# Fitting a helical minibinder to a bacterial DUF2442 protein

How can a small binder cover greasy surface while accommodating the charges around it? This site on a bacterial DUF2442 domain-containing protein poses that problem. Aromatic and aliphatic side chains, many on loops, lie among aspartates and glutamates, which are costly to take out of water without a partner.

Target sequence: MILDEQIISVEKVNHIGDFKLELEFNDKTCQVVDFYPFLSSSLNPLIRKYLSPEEFSKFEIDEGDLEWNDYDLCFPIADLYENKIVH

Starting 70-residue minibinder: GSSSYADYEILLYLFREAKKLLKKYGVDSEKAERILRDIVQAVRNRDVEGAKEAADELRDFLREEAGISR

Here is the predicted structure of the unmutated complex.
């Protein structure tokens, strides 16, 4: 994703508890993103499965993207970077 | 409230299906990247119809490029 003529990617992820991930981007910006409001408000079982702590903990970084289970769950980097996951 | 989440969930579905398809078929072309950027921009603008149009374009492109429509 390009932001201000810079490609932005997720570089590090730290699971800080509950459904919160601390993300560090390649420009050293950090965000703490809370996924619980999105996950808990969904009526879709394929989304709600990530309310299991075990399933949620399986996040990975792939080519700068934050993703779960081979992209079964992922978010545009811009939404993560700006902390705009809809709740 | 809940309708706002429903729209975002649709947008995310289209986004992740596009990412999965491009990864599955190993497509790395300028056209595929443009279409993905169109989906990302639609998500940023919360534009469900724009995302649907771009997703349809991607499926058509993959049908032609990768021979998926056998």
């Amino acid at each position: 994703m390009i932001l201000d003529e810079q490609i932005i990617s997720v570089e590090k992820v730290n699971h800080i508890g509950d459904f919160k991930l601390e993300l560090e981007f390649n420009d050293k910006t950090c965000q703490v993103v809370d996924f619980y409001p999105f996950l808990s408000s969904s009526l879709n079982p394929l989304i709600r499965k990530y309310l299991s702590p075990e399933e949620f903990s399986k996040f990975e970084i792939d080519e700068g993207d934050l993703e779960w289970n081979d992209y079964d769950l992922c978010f545009p980097i811009a939404d993560l970077y700006e902390n705009k996951i809809v709740h | 409230g809940s309708s706002s989440y429903a729209d975002y969930e649709i947008l995310l579905y289209l986004f992740r299906e596009a990412k999965k398809l491009l990864k599955k078929y190993g497509v790395d072309s300028e056209k595929a990247e443009r279409i993905l950027r169109d989906i990302v921009q639609a998500v940023r603008n919360r534009d469900v119809e724009g995302a649907k149009e771009a997703a349809d374009e991607l499926r058509d492109f993959l049908r032609e490029e990768a021979g998926i429509s056998r």

The structures and binding outcomes here are all predictions, with no experimental measurements behind them. Each mutant was made from the current lead, meaning the best design up to that point, and compared with it. Substituted positions always belong to the binder.

## 1. Y to Q at position 5

Changing Y to Q at position 5, early in helix 1, was predicted to tighten binding. The tyrosine had rested against target S41 and V86. Glutamine lay against target F38 and S41 and hydrogen-bonded to the F38 backbone, suggesting that a slimmer side chain fitted this corner better than a ring. This mutant became the current lead.

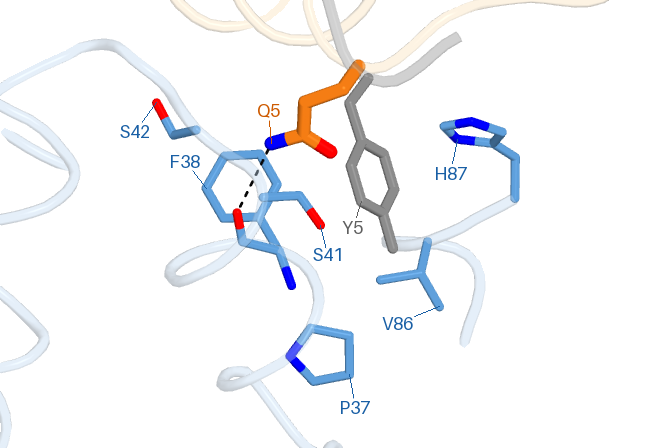
Y to Q at position 5 near target F38, S41 and V86, with the old side chain gray, the new one orange and target residues blue. In every panel, a dashed line is a polar contact in that particular model; only those that persist from model to model count as bonds in the text.

## 2. Q to N at position 5

Predicted affinity was lower with Q to N at position 5. Asparagine carries the same amide on a shorter stalk, and it hydrogen-bonded to target S41 while losing touch with F38, perhaps for lack of reach. Glutamine stayed.

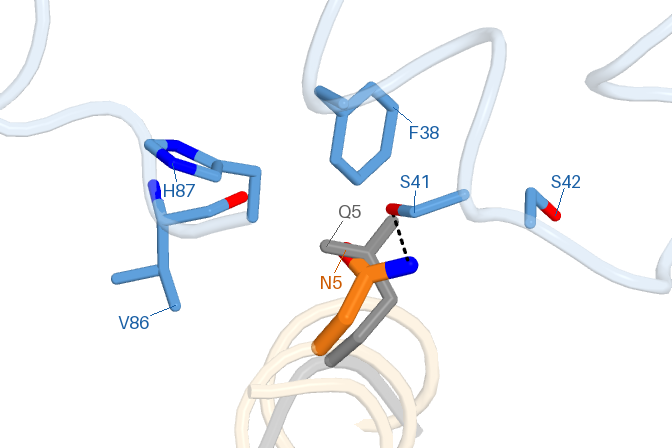
Q to N at position 5, beside target F38 and S41.

## 3. R to N at position 46

Substituting R to N at loop position 46 was computed to be unfavorable. Arginine had formed a salt bridge with target D79 and a hydrogen bond to the K84 backbone. Short, neutral asparagine found no lasting partner, and arginine was retained.

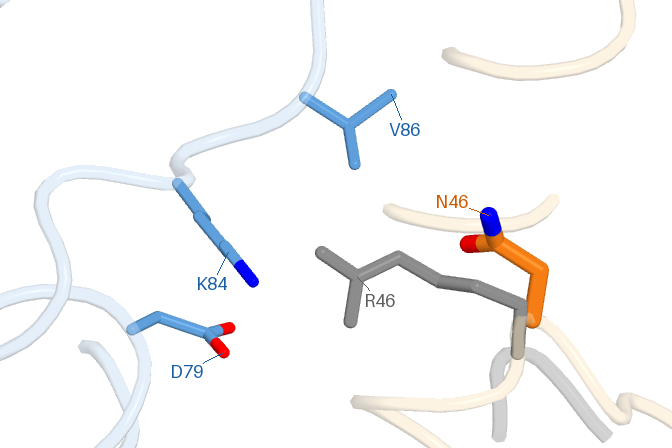
R to N at position 46, with target D79, K84 and V86.

## 4. F to Y at position 15, D to K at position 28

Pairing F to Y at position 15 with D to K at position 28 left predicted affinity about the same. Either ring, midway along helix 1, covered target C74, F75 and P76. The new loop lysine made a salt bridge to target E63, where aspartate had made no stable contact, and binder R16 added packing against target Y71 and C74. These gains brought no net benefit, so the current lead stood.

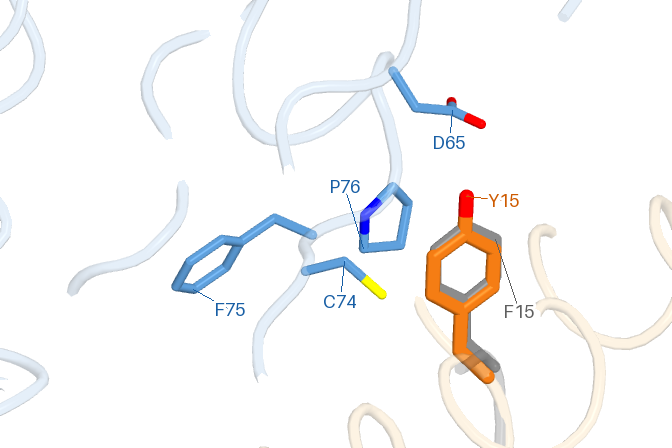
F to Y at position 15, facing target C74, F75 and P76.

## 5. K to M at position 19, R to I at position 46

The mutant with K to M at position 19 and R to I at position 46 was predicted to bind more weakly. Methionine in helix 1 preserved packing against target Y71 but lost the salt bridge to D65. Isoleucine gave up target D79 and K84 and only grazed V86. Removing either positive charge could have hurt on this acidic surface, and neither substitution was kept.

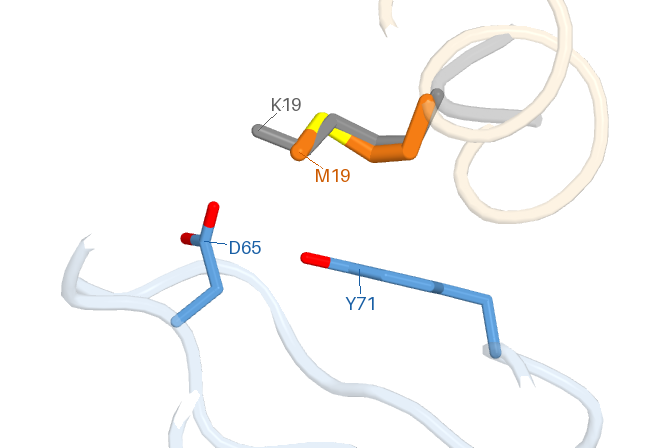
K to M at position 19, near target D65 and Y71.

## 6. Y to F at position 8

Y to F at position 8, in helix 1, was expected to reduce affinity. The ring still met target F38 and I85, but its packing and hydrogen bond with D79 disappeared. Because only a hydroxyl was removed, that bond probably mattered. Tyrosine remained.

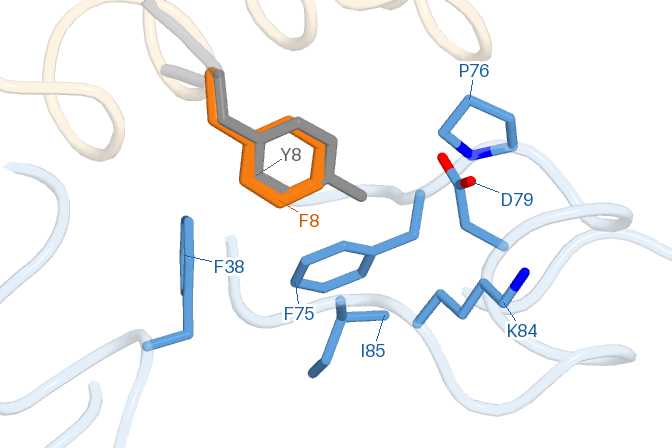
Y to F at position 8, among target F38, D79 and I85.

## 7. L to M at position 12, F to Y at position 15

Together, L to M at position 12 and F to Y at position 15 lowered predicted affinity. Leucine in helix 1 had contacted target F38, F75 and P76. Methionine lost P76, while the tyrosine lost F75. Poorer coverage of this hydrophobic patch was a plausible cause, though neither substitution could be singled out. Both were dropped.

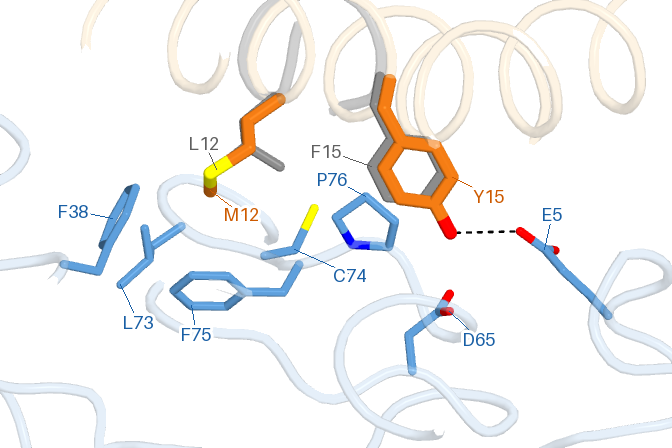
L to M at position 12 and F to Y at position 15, against target F38, C74, F75 and P76.

## 8. Q to A at position 5, D to K at position 28

Combining Q to A at position 5 with D to K at position 28 was expected to enhance affinity. The contacts did not explain why: alanine surrendered the hydrogen bond to target F38 and merely brushed V86 and H87, while lysine scarcely reached target E63. Glutamine's bond was apparently dispensable. Both substitutions entered the current lead.

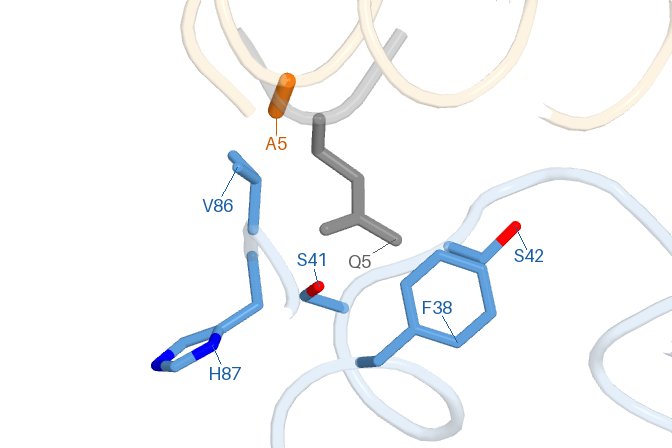
Q to A at position 5, with target F38, V86 and H87.

## 9. F to Y at position 15

On its own, F to Y at position 15 was computed to be unfavorable. Tyrosine held on to target C74 and P76 but lost phenylalanine's contact with F75. In this background, the added hydroxyl may have nudged the ring out of place. The current lead was unchanged.

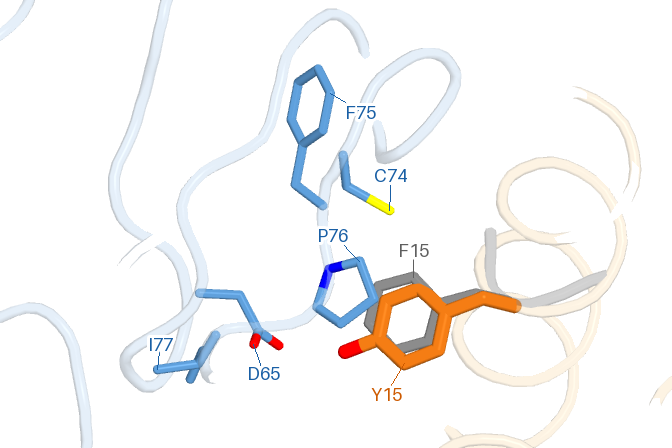
F to Y at position 15, beside target D65, C74, F75 and P76.

## 10. L to A at position 11, F to Y at position 15

With L to A at position 11 and F to Y at position 15, the binder was predicted to bind more tightly. Neither residue at position 11, in helix 1, steadily touched the target, yet Y15 now spanned target C74, F75 and P76, as phenylalanine had. Binder R16 gained packing against target L73 and C74, and binder K19 against C74, although binder R46 lost its bonds to target D79 and K84.

Since tyrosine alone had been unfavorable, alanine made the difference, possibly by giving the ring or helix room to settle. The pair was carried forward.

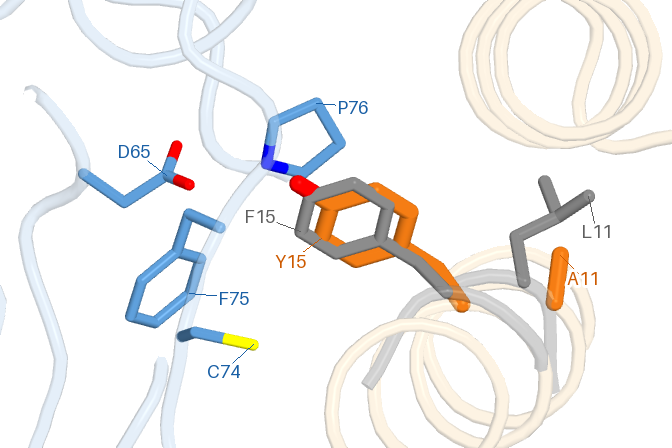
L to A at position 11 and F to Y at position 15, with target C74, F75 and P76.

## 11. K to M at position 19

Predicted affinity fell with K to M at position 19 alone. Methionine matched lysine's packing against target Y71 and C74 but could not pair with D65, which pointed to the charge as the valuable feature. Lysine stayed.

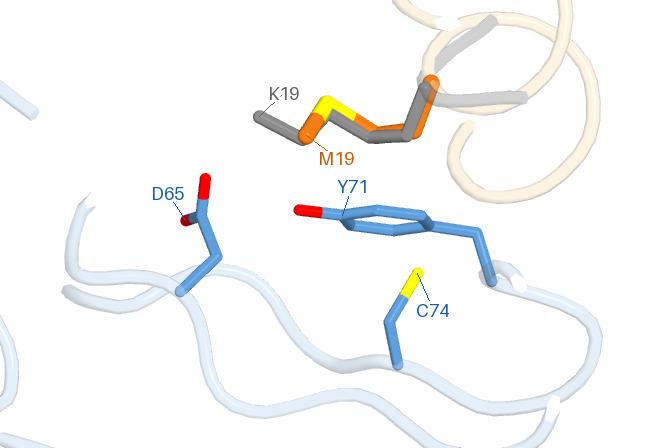
K to M at position 19, among target D65, Y71 and C74.

## 12. R to G at position 46

R to G at position 46 was expected to reduce affinity sharply and was not adopted. Arginine by now only skimmed target K84 and V86. Glycine made no lasting contact, and binder K19 slipped off target C74. Such small losses hardly explained the drop, though glycine's flexibility may have loosened the loop.

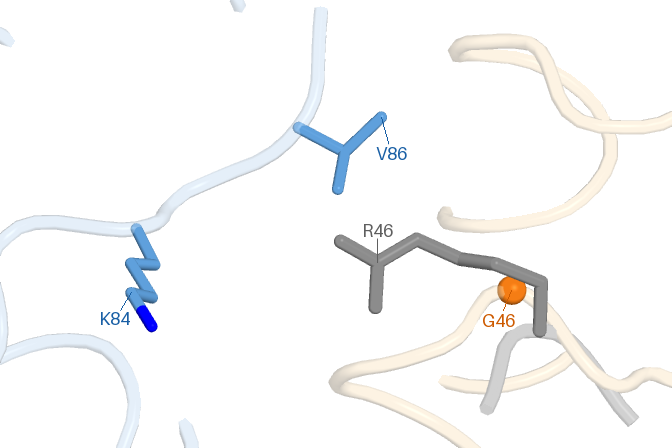
R to G at position 46, near target K84 and V86.

## 13. Y to M at position 13

Changing Y to M at position 13, in helix 1, was computed to be roughly neutral. Tyrosine had no consistent target partner, whereas methionine reached target I47. This extra hydrophobic contact seemed to add little, and the current lead kept tyrosine.

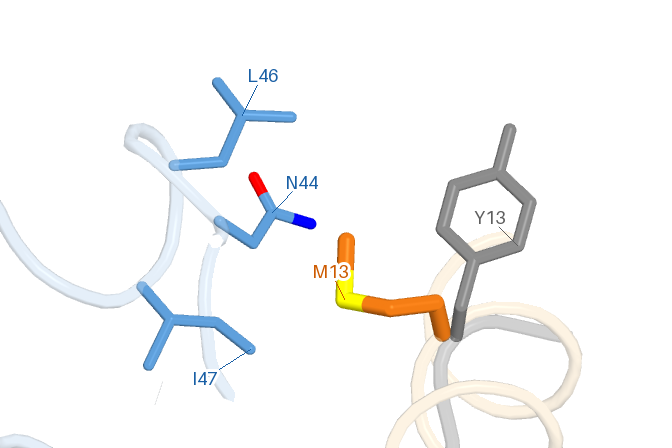
Y to M at position 13, beside target N44, L46 and I47.

## 14. Y to L at position 15, R to K at position 46

Predicted affinity was far lower after Y to L at position 15 and R to K at position 46. Leucine touched target P76 but abandoned C74 and F75, and binder L12 and V40 both lost P76. Lysine preserved the loop's charge and leaned on target V86. Eroded hydrophobic packing was a likely contributor, but losing arginine may also have mattered. Neither change was kept.

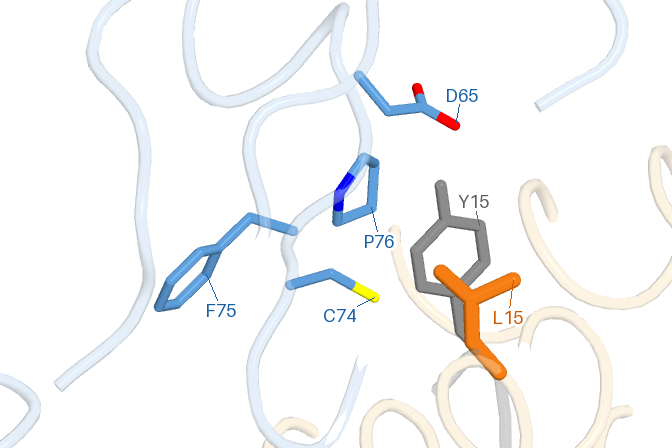
Y to L at position 15, facing target C74, F75 and P76.

## 15. L to F at position 12, R to G at position 46

The mutant carrying L to F at position 12 and R to G at position 46 was predicted to bind much more weakly and was set aside. The binder shifted on the target, with phenylalanine retaining target F38 but losing F75 and P76, and glycine finding no partner. The ring may have been too bulky, but glycine alone had already caused a large drop.

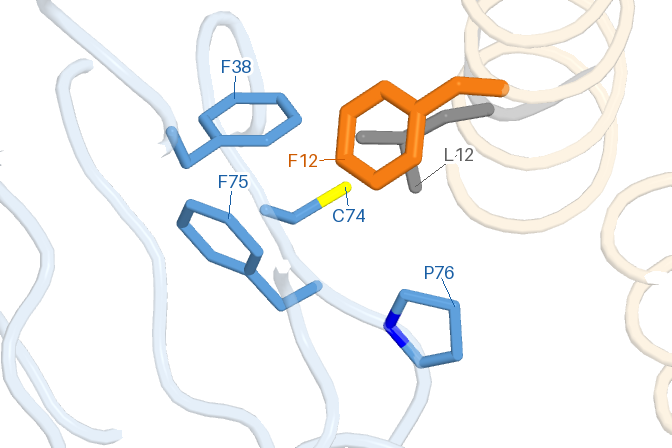
L to F at position 12, with target F38, F75 and P76.

## 16. Y to F at position 15, K to Q at position 19

Y to F at position 15 plus K to Q at position 19 was computed to be unfavorable. Both positions kept their packing partners, but neutral glutamine lost the salt bridge to target D65. Binder K23 switched from target D62 to E63 and D65, apparently without compensating. The result fitted a need for charge at position 19, though the missing hydroxyl could have contributed. The current lead stood.

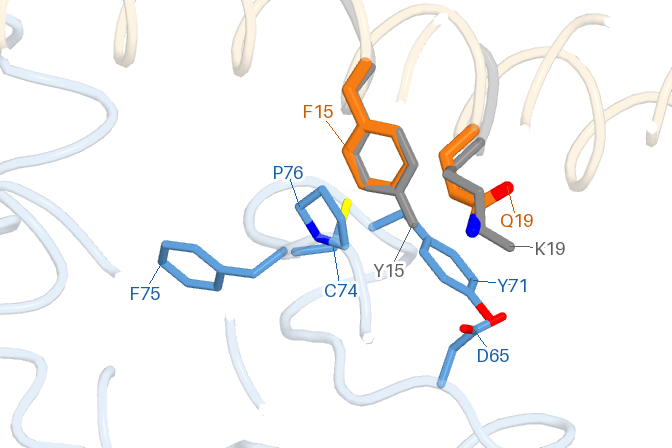
Y to F at position 15 and K to Q at position 19, near target D65, Y71, C74 and F75.

## 17. E to Q at position 9, K to F at position 20

E to Q at position 9 and K to F at position 20, both in helix 1, were together expected to reduce affinity. Glutamine preserved the hydrogen bond to target S42 and added packing against F38 and S42. Phenylalanine traded lysine's packing with target Y71 and salt bridge to D72 for glancing contact with D70 and Y71. That trade looked costly, although the substitutions were not tested separately. Both were discarded.

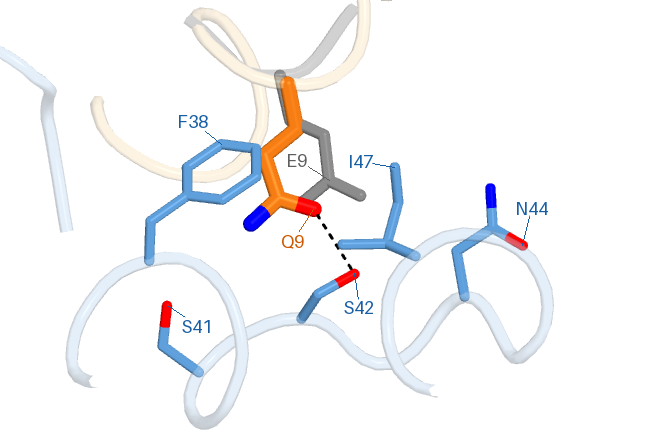
E to Q at position 9, beside target F38 and S42.

## What this target wants from a binder

The best design was mutant 10, predicted to bind far more tightly than the start. Its net changes were Y to A at position 5, L to A at position 11, F to Y at position 15 and D to K at position 28.

Final sequence: GSSSAADYEIALYLYREAKKLLKKYGVKSEKAERILRDIVQAVRNRDVEGAKEAADELRDFLREEAGISR

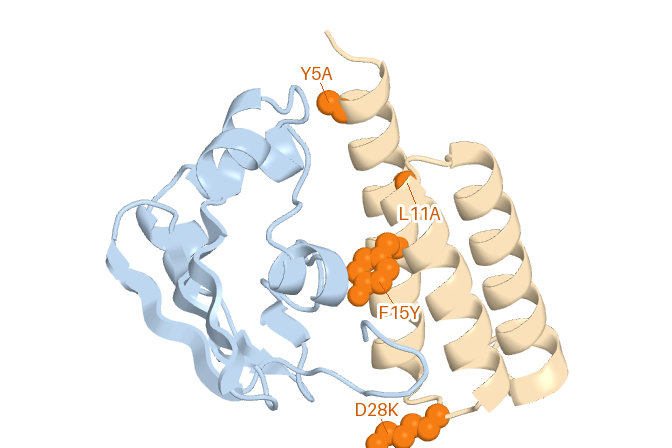
The final complex, with the target pale blue, the binder pale orange and side chains that differ from the start as orange spheres.

The predictions favor a helix that covers the target's hydrophobic patch and offers positive charges to its acids. On the patch, that means tyrosine at position 8, lying against target F38 and I85 with its hydroxyl bonded to D79, leucine at 12 across target F38, F75 and P76, and an aromatic ring at 15 over target C74, F75 and P76. Tyrosine at 15 was part of an improvement only alongside alanine at 11. Alanine at 5 and lysine at 28 were likewise favored as a pair.

Around the patch, binder K19, K20 and K23 paired with target D65, D72 and D62, respectively, while all leaned on target Y71. Binder E9 and R16 hydrogen-bonded to target S42 and the D72 backbone. From helix 2, V40 met target P76 and R44 paired with target E82.

The predictions also favor arginine at 46, even where its contacts look faint. They argue against glycine there, against neutralizing position 19 or removing the hydroxyl at 8, and against combinations that pull positions 12 and 15 away from target F75 and P76.